# Side-chain changes in a minibinder for a bacterial DUF7700 protein

The starting design is a 72-residue minibinder modelled against a bacterial DUF7700 domain-containing protein. All structures and outcomes here are computed, and no affinity has been measured.

Target sequence: MSLSRTFEAGNIWLTVEYRHFGGDEGYDIRVYSRINGNPRQILRFDCFRYQPHYHYDPLGRDERVELAGYGMSDAILWTLKQLTYHLPEMLTQAGYPDVAAGVQPEAVREAVAKLEEHLTAVLGRS

Starting design: MTRYRIVVRDASGEEIPAPFDVSPGLKLDPLGDGRVRVTLDPRAFKDYDVFPFIRRAGDTVSVDLLVLPAQR

This is the structural model for those sequences.
């Protein structure tokens, strides 16, 4: 069973977990919010070693965007940048403009910094 | 027959003409049954961050590109 870490940021929270899936592996970074009282995964960034990709509303849609020529580390760096600077726009694009409107930029920046610190520590051990 | 189109949108969600040639950083591969593989190379878009989103209506699959100024 993989261990997951959670980073709270106002109306959203981030999770990170190392996953093995379909002959691939890497860090799975997810964005959640509460929708009508229930946790909902709104974004998932599968920063995998061989086929890194991401999803908008992955439980409601069976679609992904591939990150051409990226390895795990580059996909992680790209993901952290998007979470830091473009999270409201990506949440809106996923179909959750009310969640986007509630985003607290300073809280997100702090949570992403903690996530980056965590990832730096675990990647430094490999 | 499935039809594919690219629609470029600004931060307000308004459809705009593409401000640059998107084809070096964006590839669409139909997979059948209205499914499409979207491949993005963010490094191809120097002054912009580009976010494809797949939208379906009838026989048309649109790839909506949200285009934002790149952060520095």
């Amino acid at each position: 069973m993989s261990l997951s870490r959670t980073f709270e940021a106002g109306n959203i929270w981030l999770t990170v977990e190392y996953r093995h899936f379909g002959g691939d592996e890497g860090y799975d970074i997810r964005v959640y919010s509460r929708i009508n009282g229930n946790p909902r995964q709104i974004l998932r960034f599968d920063c995998f070693r061989y086929q890194p990709h991401y999803h908008y509303d992955p439980l409601g849609r069976d679609e992904r965007v591939e990150l051409a020529g990226y390895g795990m580390s580059d996909a992680i760096l790209w993901t952290l940048k998007q979470l830091t600077y473009h999270l409201p726009e990506m949440l809106t694009q996923a179909g959750y403009p009310d969640v986007a409107a509630g985003v607290q930029p300073e809280a997100v920046r702090e949570a992403v910094a903690k996530l980056e610190e965590h990832l730096t520590a675990v990647l430094g051990r490999s | 027959m499935t039809r594919y189109r690219i629609v470029v949108r600004d931060a307000s969600g308004e459809e705009i003409p593409a401000p640059f040639d998107v084809s070096p950083g964006l590839k669409l591969d139909p997979l059948g049954d209205g499914r499409v593989r979207v491949t993005l190379d963010p490094r191809a878009f120097k002054d912009y961050d580009v976010f494809p989103f797949i939208r379906r209506a009838g026989d048309t699959v649109s790839v909506d590109l949200l285009v934002l100024p790149a952060q520095r």

The binder's third strand pairs with the target backbone at Glu66 and Ala68, and the following loop rests on target Tyr70 and Trp78. Its fourth strand runs from the target's helical face at His86 across Tyr56 to Glu63. Its fifth strand and tail lie against target Tyr85, His86, Glu89 and Gln93.

All mutations are in the binder. Each variant is built on, and compared with, the best design so far, called the template.

## Variant 1

The mutation p.Pro52Val sends predicted binding sharply downward. In the template, Pro52 of strand 4 lies against target Val65, and its backbone hydrogen-bonds to target Tyr56. The variant has no reliable placement, perhaps because branched valine fits poorly in the space around proline's compact ring.

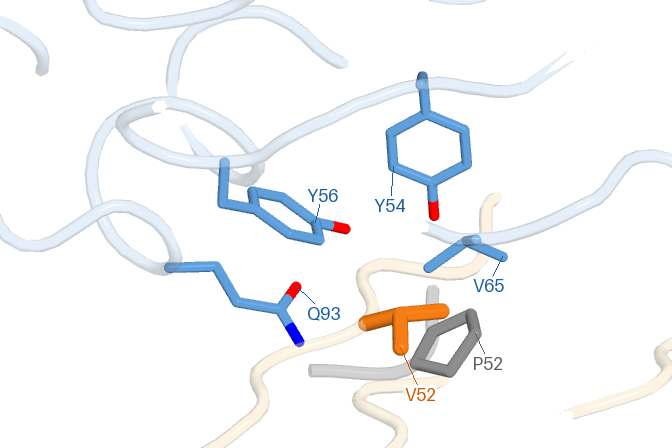
p.Pro52Val is overlaid on the template's pose, with the old side chain gray, the new one orange, and target Tyr54, Tyr56, Val65 and Gln93 blue. These views use one predicted model apiece and draw its polar contacts as dashes; the text goes by what most predictions agree on, which may be fewer bonds.

## Variant 2

Per the model, p.Phe51Leu/p.Pro52Asn greatly impairs recognition of the target. Phe51 covers target Gln82, His86 and Met90 in the template. Leucine is smaller, and asparagine brings a polar amide toward target Val65. No dependable complex emerges, and either mutation could be responsible.

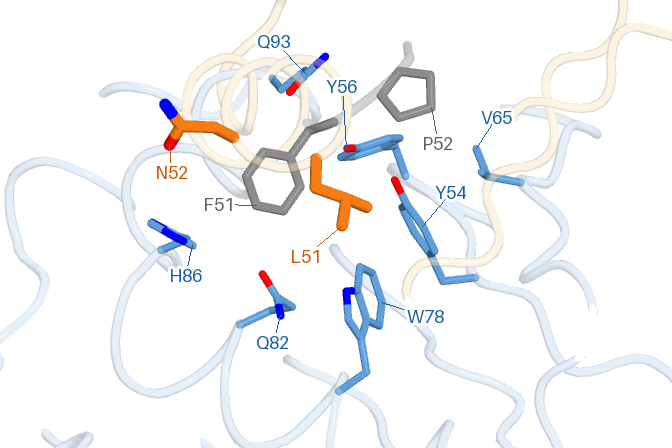
p.Phe51Leu/p.Pro52Asn is overlaid on the template's pose near target Tyr56, Val65, Gln82 and His86.

## Variant 3

For p.Leu40Asp/p.Arg43Lys, predicted binding is far lower, and the docking is uncertain. Binder Leu40 pairs through its backbone with target Glu66 and Ala68, while Arg43 hydrogen-bonds to that alanine's backbone and leans on target Tyr70. Aspartate may disfavor strand pairing, and lysine lacks arginine's flat guanidinium group.

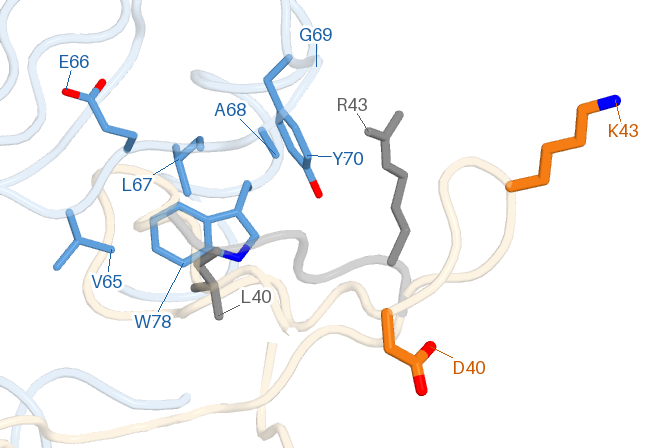
p.Leu40Asp/p.Arg43Lys is overlaid on the template's pose beside target Glu66, Ala68 and Tyr70.

## Variant 4

With p.Val38Thr/p.Gln71Met, the binder is expected to hold the target less firmly. Thr38 keeps the backbone pairing with target Glu66 and adds contact with Val65. In the tail, Met71 retains target Tyr85 but loses His86. Binder Arg37 also leaves target Glu66, so the cost may be spread across the interface.

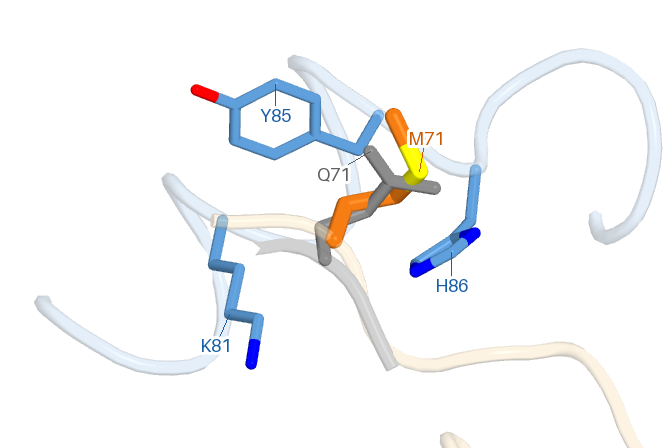
p.Gln71Met is shown with target Lys81, Tyr85 and His86.

## Variant 5

Predicted binding falls steeply with p.Pro52Phe/p.Arg56Asn. A bulky ring replaces the proline beside target Val65, and neutral asparagine cannot reproduce binder Arg56's salt bridge to target Glu63. Crowding and lost charge are both plausible causes, but the model settles on no clear arrangement.

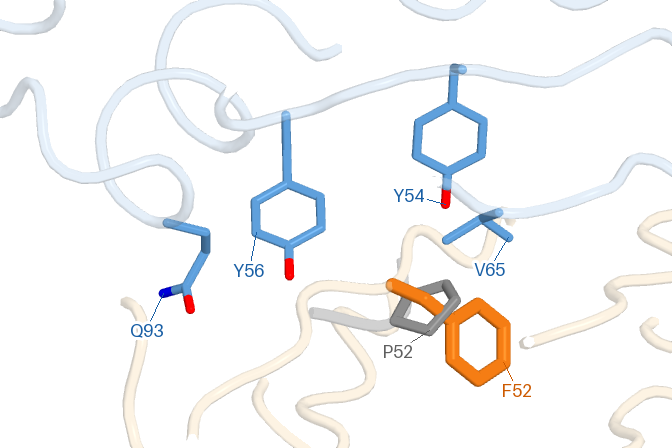
p.Pro52Phe is shown among target Tyr54, Tyr56, Val65 and Gln93.

## Variant 6

According to the model, p.Leu40Arg/p.Ile54Arg severely weakens recognition. Long, charged side chains replace the leucine in the paired strand and the isoleucine resting on target Glu63. Although nearby target glutamates might seem suitable partners, no credible pose results, possibly because nonpolar packing is lost.

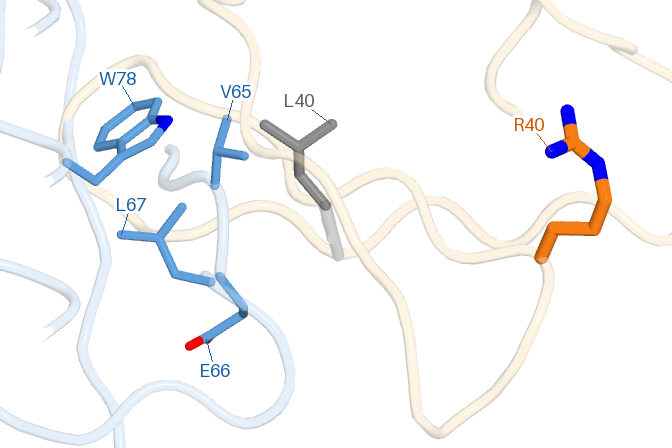
p.Leu40Arg is overlaid on the template's pose near target Val65, Glu66, Leu67 and Trp78.

## Variant 7

For p.Leu40Trp/p.Asp41Val, computed binding is lower. The binder adopts a different pose, with Trp40 against target Tyr70 and its backbone bonds to target Glu66 and Ala68 gone. Loop residue Asp41 only grazes the target, and Val41 makes no lasting contact. The large indole may be incompatible with the original strand pairing.

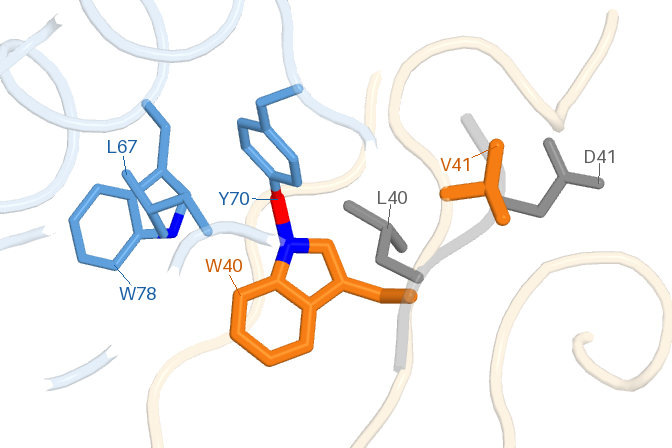
p.Leu40Trp/p.Asp41Val is shown near target Leu67, Tyr70 and Trp78, with the old binder overlaid on the new pose.

## Variant 8

With p.Pro52Leu, the modelled hold on the target is much looser. The proline's contacts with target Tyr56 and Val65 give way to an uncertain placement. Since valine also fares poorly, hydrophobicity alone seems insufficient here, and space may be limiting.

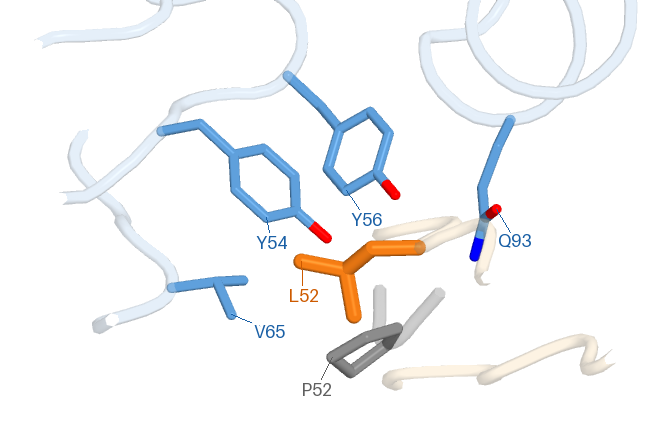
p.Pro52Leu is overlaid on the template's pose among target Tyr54, Tyr56, Val65 and Gln93.

## Variant 9

The pair p.Ile54Arg/p.Leu66Asn drives predicted binding far downward, leaving no trustworthy complex. In the template, binder Ile54 touches target Glu63, and Leu66 of strand 5 lies along target Glu89 and Gln93. Both mutations remove nonpolar surface that can cover the carbon stems of such polar residues, which may explain the decline.

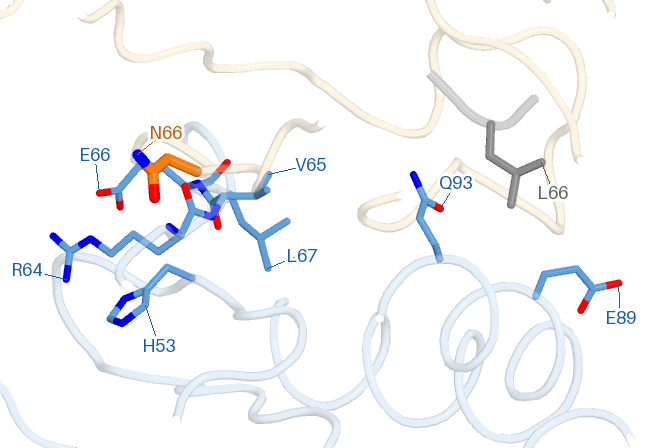
p.Leu66Asn is overlaid on the template's pose near target Glu89 and Gln93.

## Variant 10

Per the model, p.Arg5Glu leaves recognition essentially intact. Neither side chain at this strand 1 position makes a persistent target contact, which probably explains why charge reversal is tolerated. The starting design remains the template.

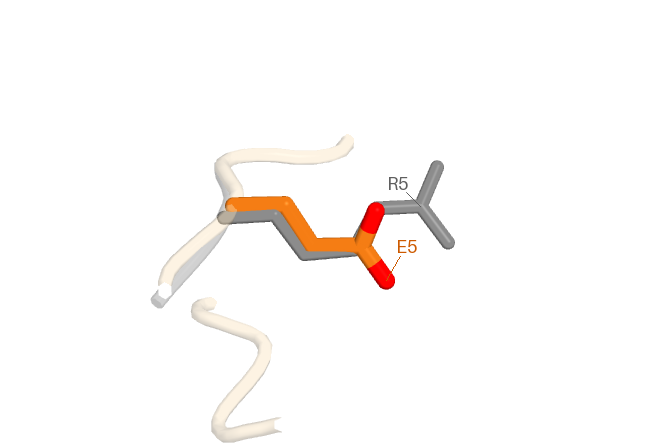
p.Arg5Glu is shown with no target residue close enough to draw.

## Variant 11

For p.Pro24Glu/p.Phe51Ile, predicted binding is much higher. Loop position 24 stays clear of the target before and after. Ile51 keeps target His86 and Met90 but gives up Gln82, and binder Pro42 loses target Leu67. These contacts do not explain the gain. Isoleucine's preference for strands may help, though neither mutation is tested alone. This variant becomes the template.

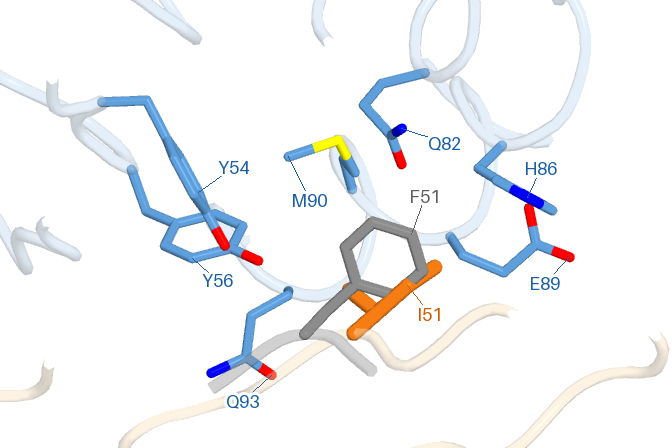
p.Phe51Ile is shown with target Tyr54, Gln82, His86 and Met90.

## Variant 12

With p.Gln71Arg, the binder is predicted to grip more firmly. Like the template's glutamine, Arg71 lies on target Tyr85 and hydrogen-bonds through its backbone to target Lys81. Arginine may cover the aromatic ring better, and binder Pro42 regains target Leu67. The mutation is carried forward.

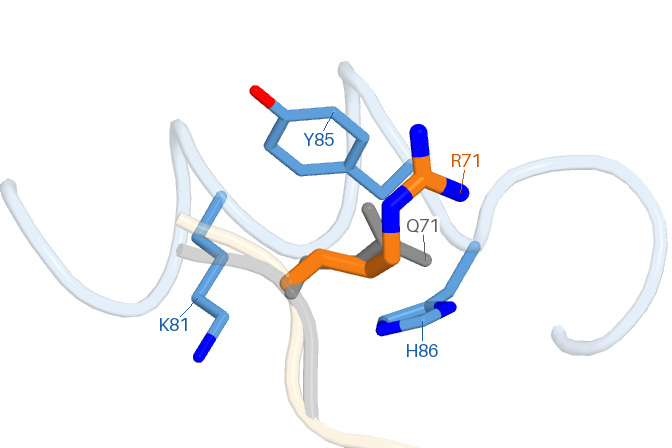
p.Gln71Arg is shown beside target Lys81, Tyr85 and His86.

## Variant 13

Predicted binding moves upward with p.Arg5Glu/p.Pro52Ala. Ala52 keeps target Val65, while its backbone hydrogen bond switches from target Tyr56 to Tyr54. Binder Ile51 trades target His86 for Tyr54, and binder Arg37 gains a salt bridge to target Glu66.

Glu5 remains off the interface and is neutral alone in variant 10, so alanine is the likelier cause. It is small and, unlike proline, has a backbone NH to donate. Both mutations join the template.

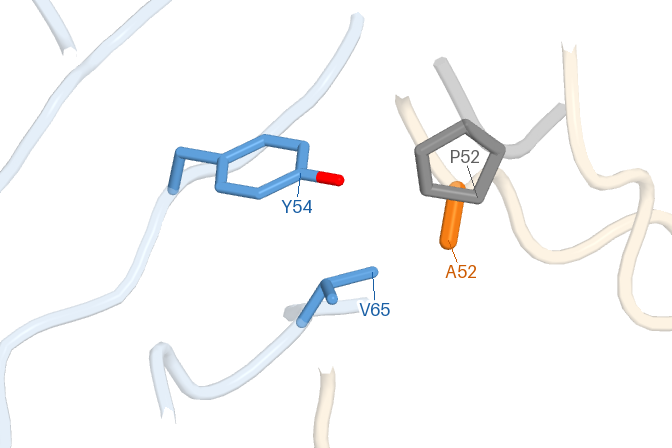
p.Pro52Ala is shown beside target Tyr54 and Val65.

## Variant 14

In the model, p.Val38Trp/p.Phe53Gln strongly impairs recognition. Trp38 preserves the backbone pairing with target Glu66 but loses valine's contact with target Val65. Gln53 still meets target Tyr56 and Gln93, even adding a hydrogen bond to the latter's backbone. That bond apparently cannot offset the combined losses, which include an aromatic ring and binder Arg43's salt bridge to target Asp74.

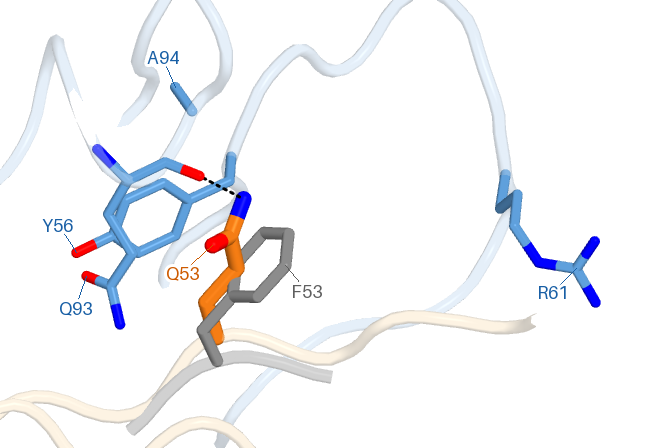
p.Phe53Gln is shown with target Tyr56, Arg61, Gln93 and Ala94.

## Variant 15

For p.Thr39Asn/p.Arg71Lys, expected binding is steady. Asn39 only brushes target Glu66 and Ala68, where threonine sits snugly. Lys71 preserves the contacts with target Lys81 and Tyr85, suggesting that either long, basic side chain serves. The template is unchanged.

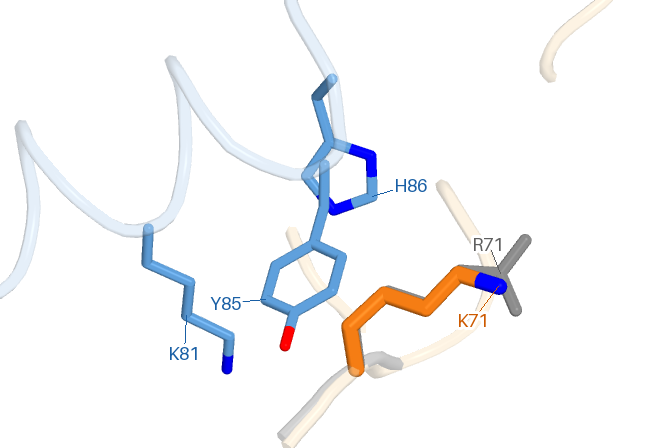
p.Arg71Lys is shown beside target Lys81, Tyr85 and His86.

## Variant 16

With p.Arg43Lys/p.Arg71Trp, the predicted grip is far weaker. The pose shifts, and neither new residue keeps a stable target contact. Position 43 loses target Tyr70 and Asp74, while position 71 loses target Lys81 and Tyr85. Retaining a positive charge at 43 may be insufficient, although tryptophan's bulk could equally be the cause.

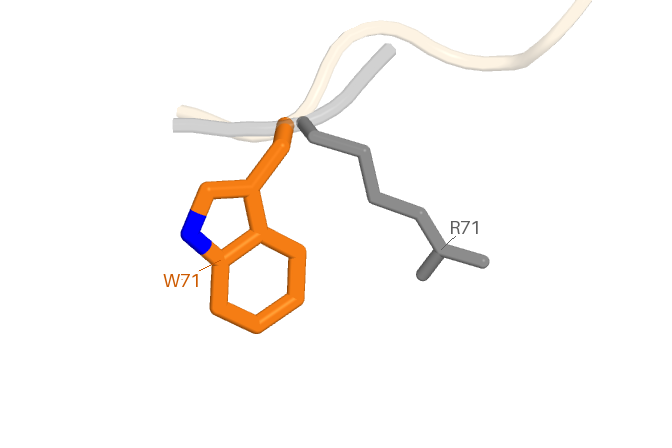
p.Arg71Trp is shown with the old binder overlaid on the new pose and no target residue near enough to draw.

## Variant 17

The mutation p.Phe53Leu turns predicted binding sharply downward. Leucine still touches target Tyr56 and Gln93, though binder Leu68 loses target Glu89. Such modest changes hardly account for the drop. Together with variant 14, it suggests that this site favors a broad aromatic face.

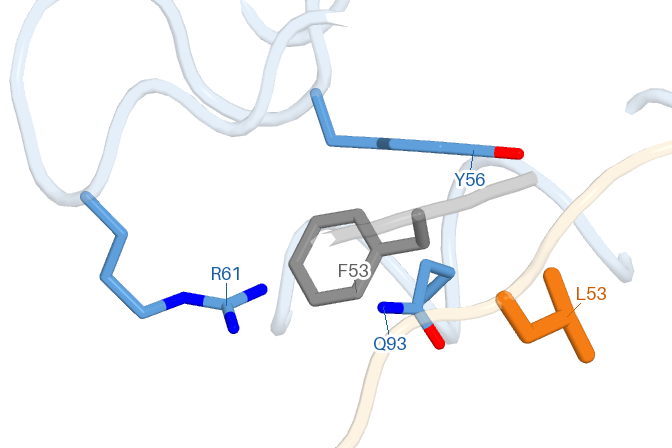
p.Phe53Leu is shown with target Tyr56, Arg61 and Gln93.

## What the target favors

The best design is variant 13, carrying p.Arg5Glu/p.Pro24Glu/p.Phe51Ile/p.Pro52Ala/p.Gln71Arg. Its interface is confidently modelled, and its predicted binding far exceeds that of the starting design.

Final design: MTRYEIVVRDASGEEIPAPFDVSEGLKLDPLGDGRVRVTLDPRAFKDYDVIAFIRRAGDTVSVDLLVLPARR

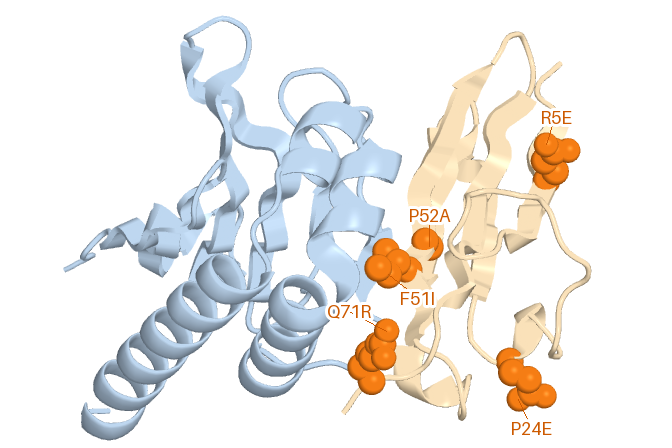
The final complex shows the target in pale blue, the binder in pale orange and the side chains that differ from the start as orange spheres.

The predictions favor keeping binder Val38 and Leu40 paired with the target backbone at Glu66 and Ala68. In strand 4, they favor Ile51 against target Tyr54 and Met90, a small Ala52 beside target Val65, and aromatic Phe53 against target Tyr56 and Gln93. Nonpolar Ile54, Leu66 and Leu68 complete the binder's packing.

Around this center, the best model pairs opposite charges: binder Arg37 with target Glu66, Arg43 with target Asp74, Arg56 with target Glu63, and Asp49 with target Lys81. Arginine or lysine at binder position 71 suits target Tyr85.

The clearest things to avoid are valine or leucine at binder position 52, both tested only alongside Phe51, and leucine at 53. On the weaker evidence of paired mutations, the predictions also disfavor charge or great bulk at 40, lysine at 43 and arginine at 54.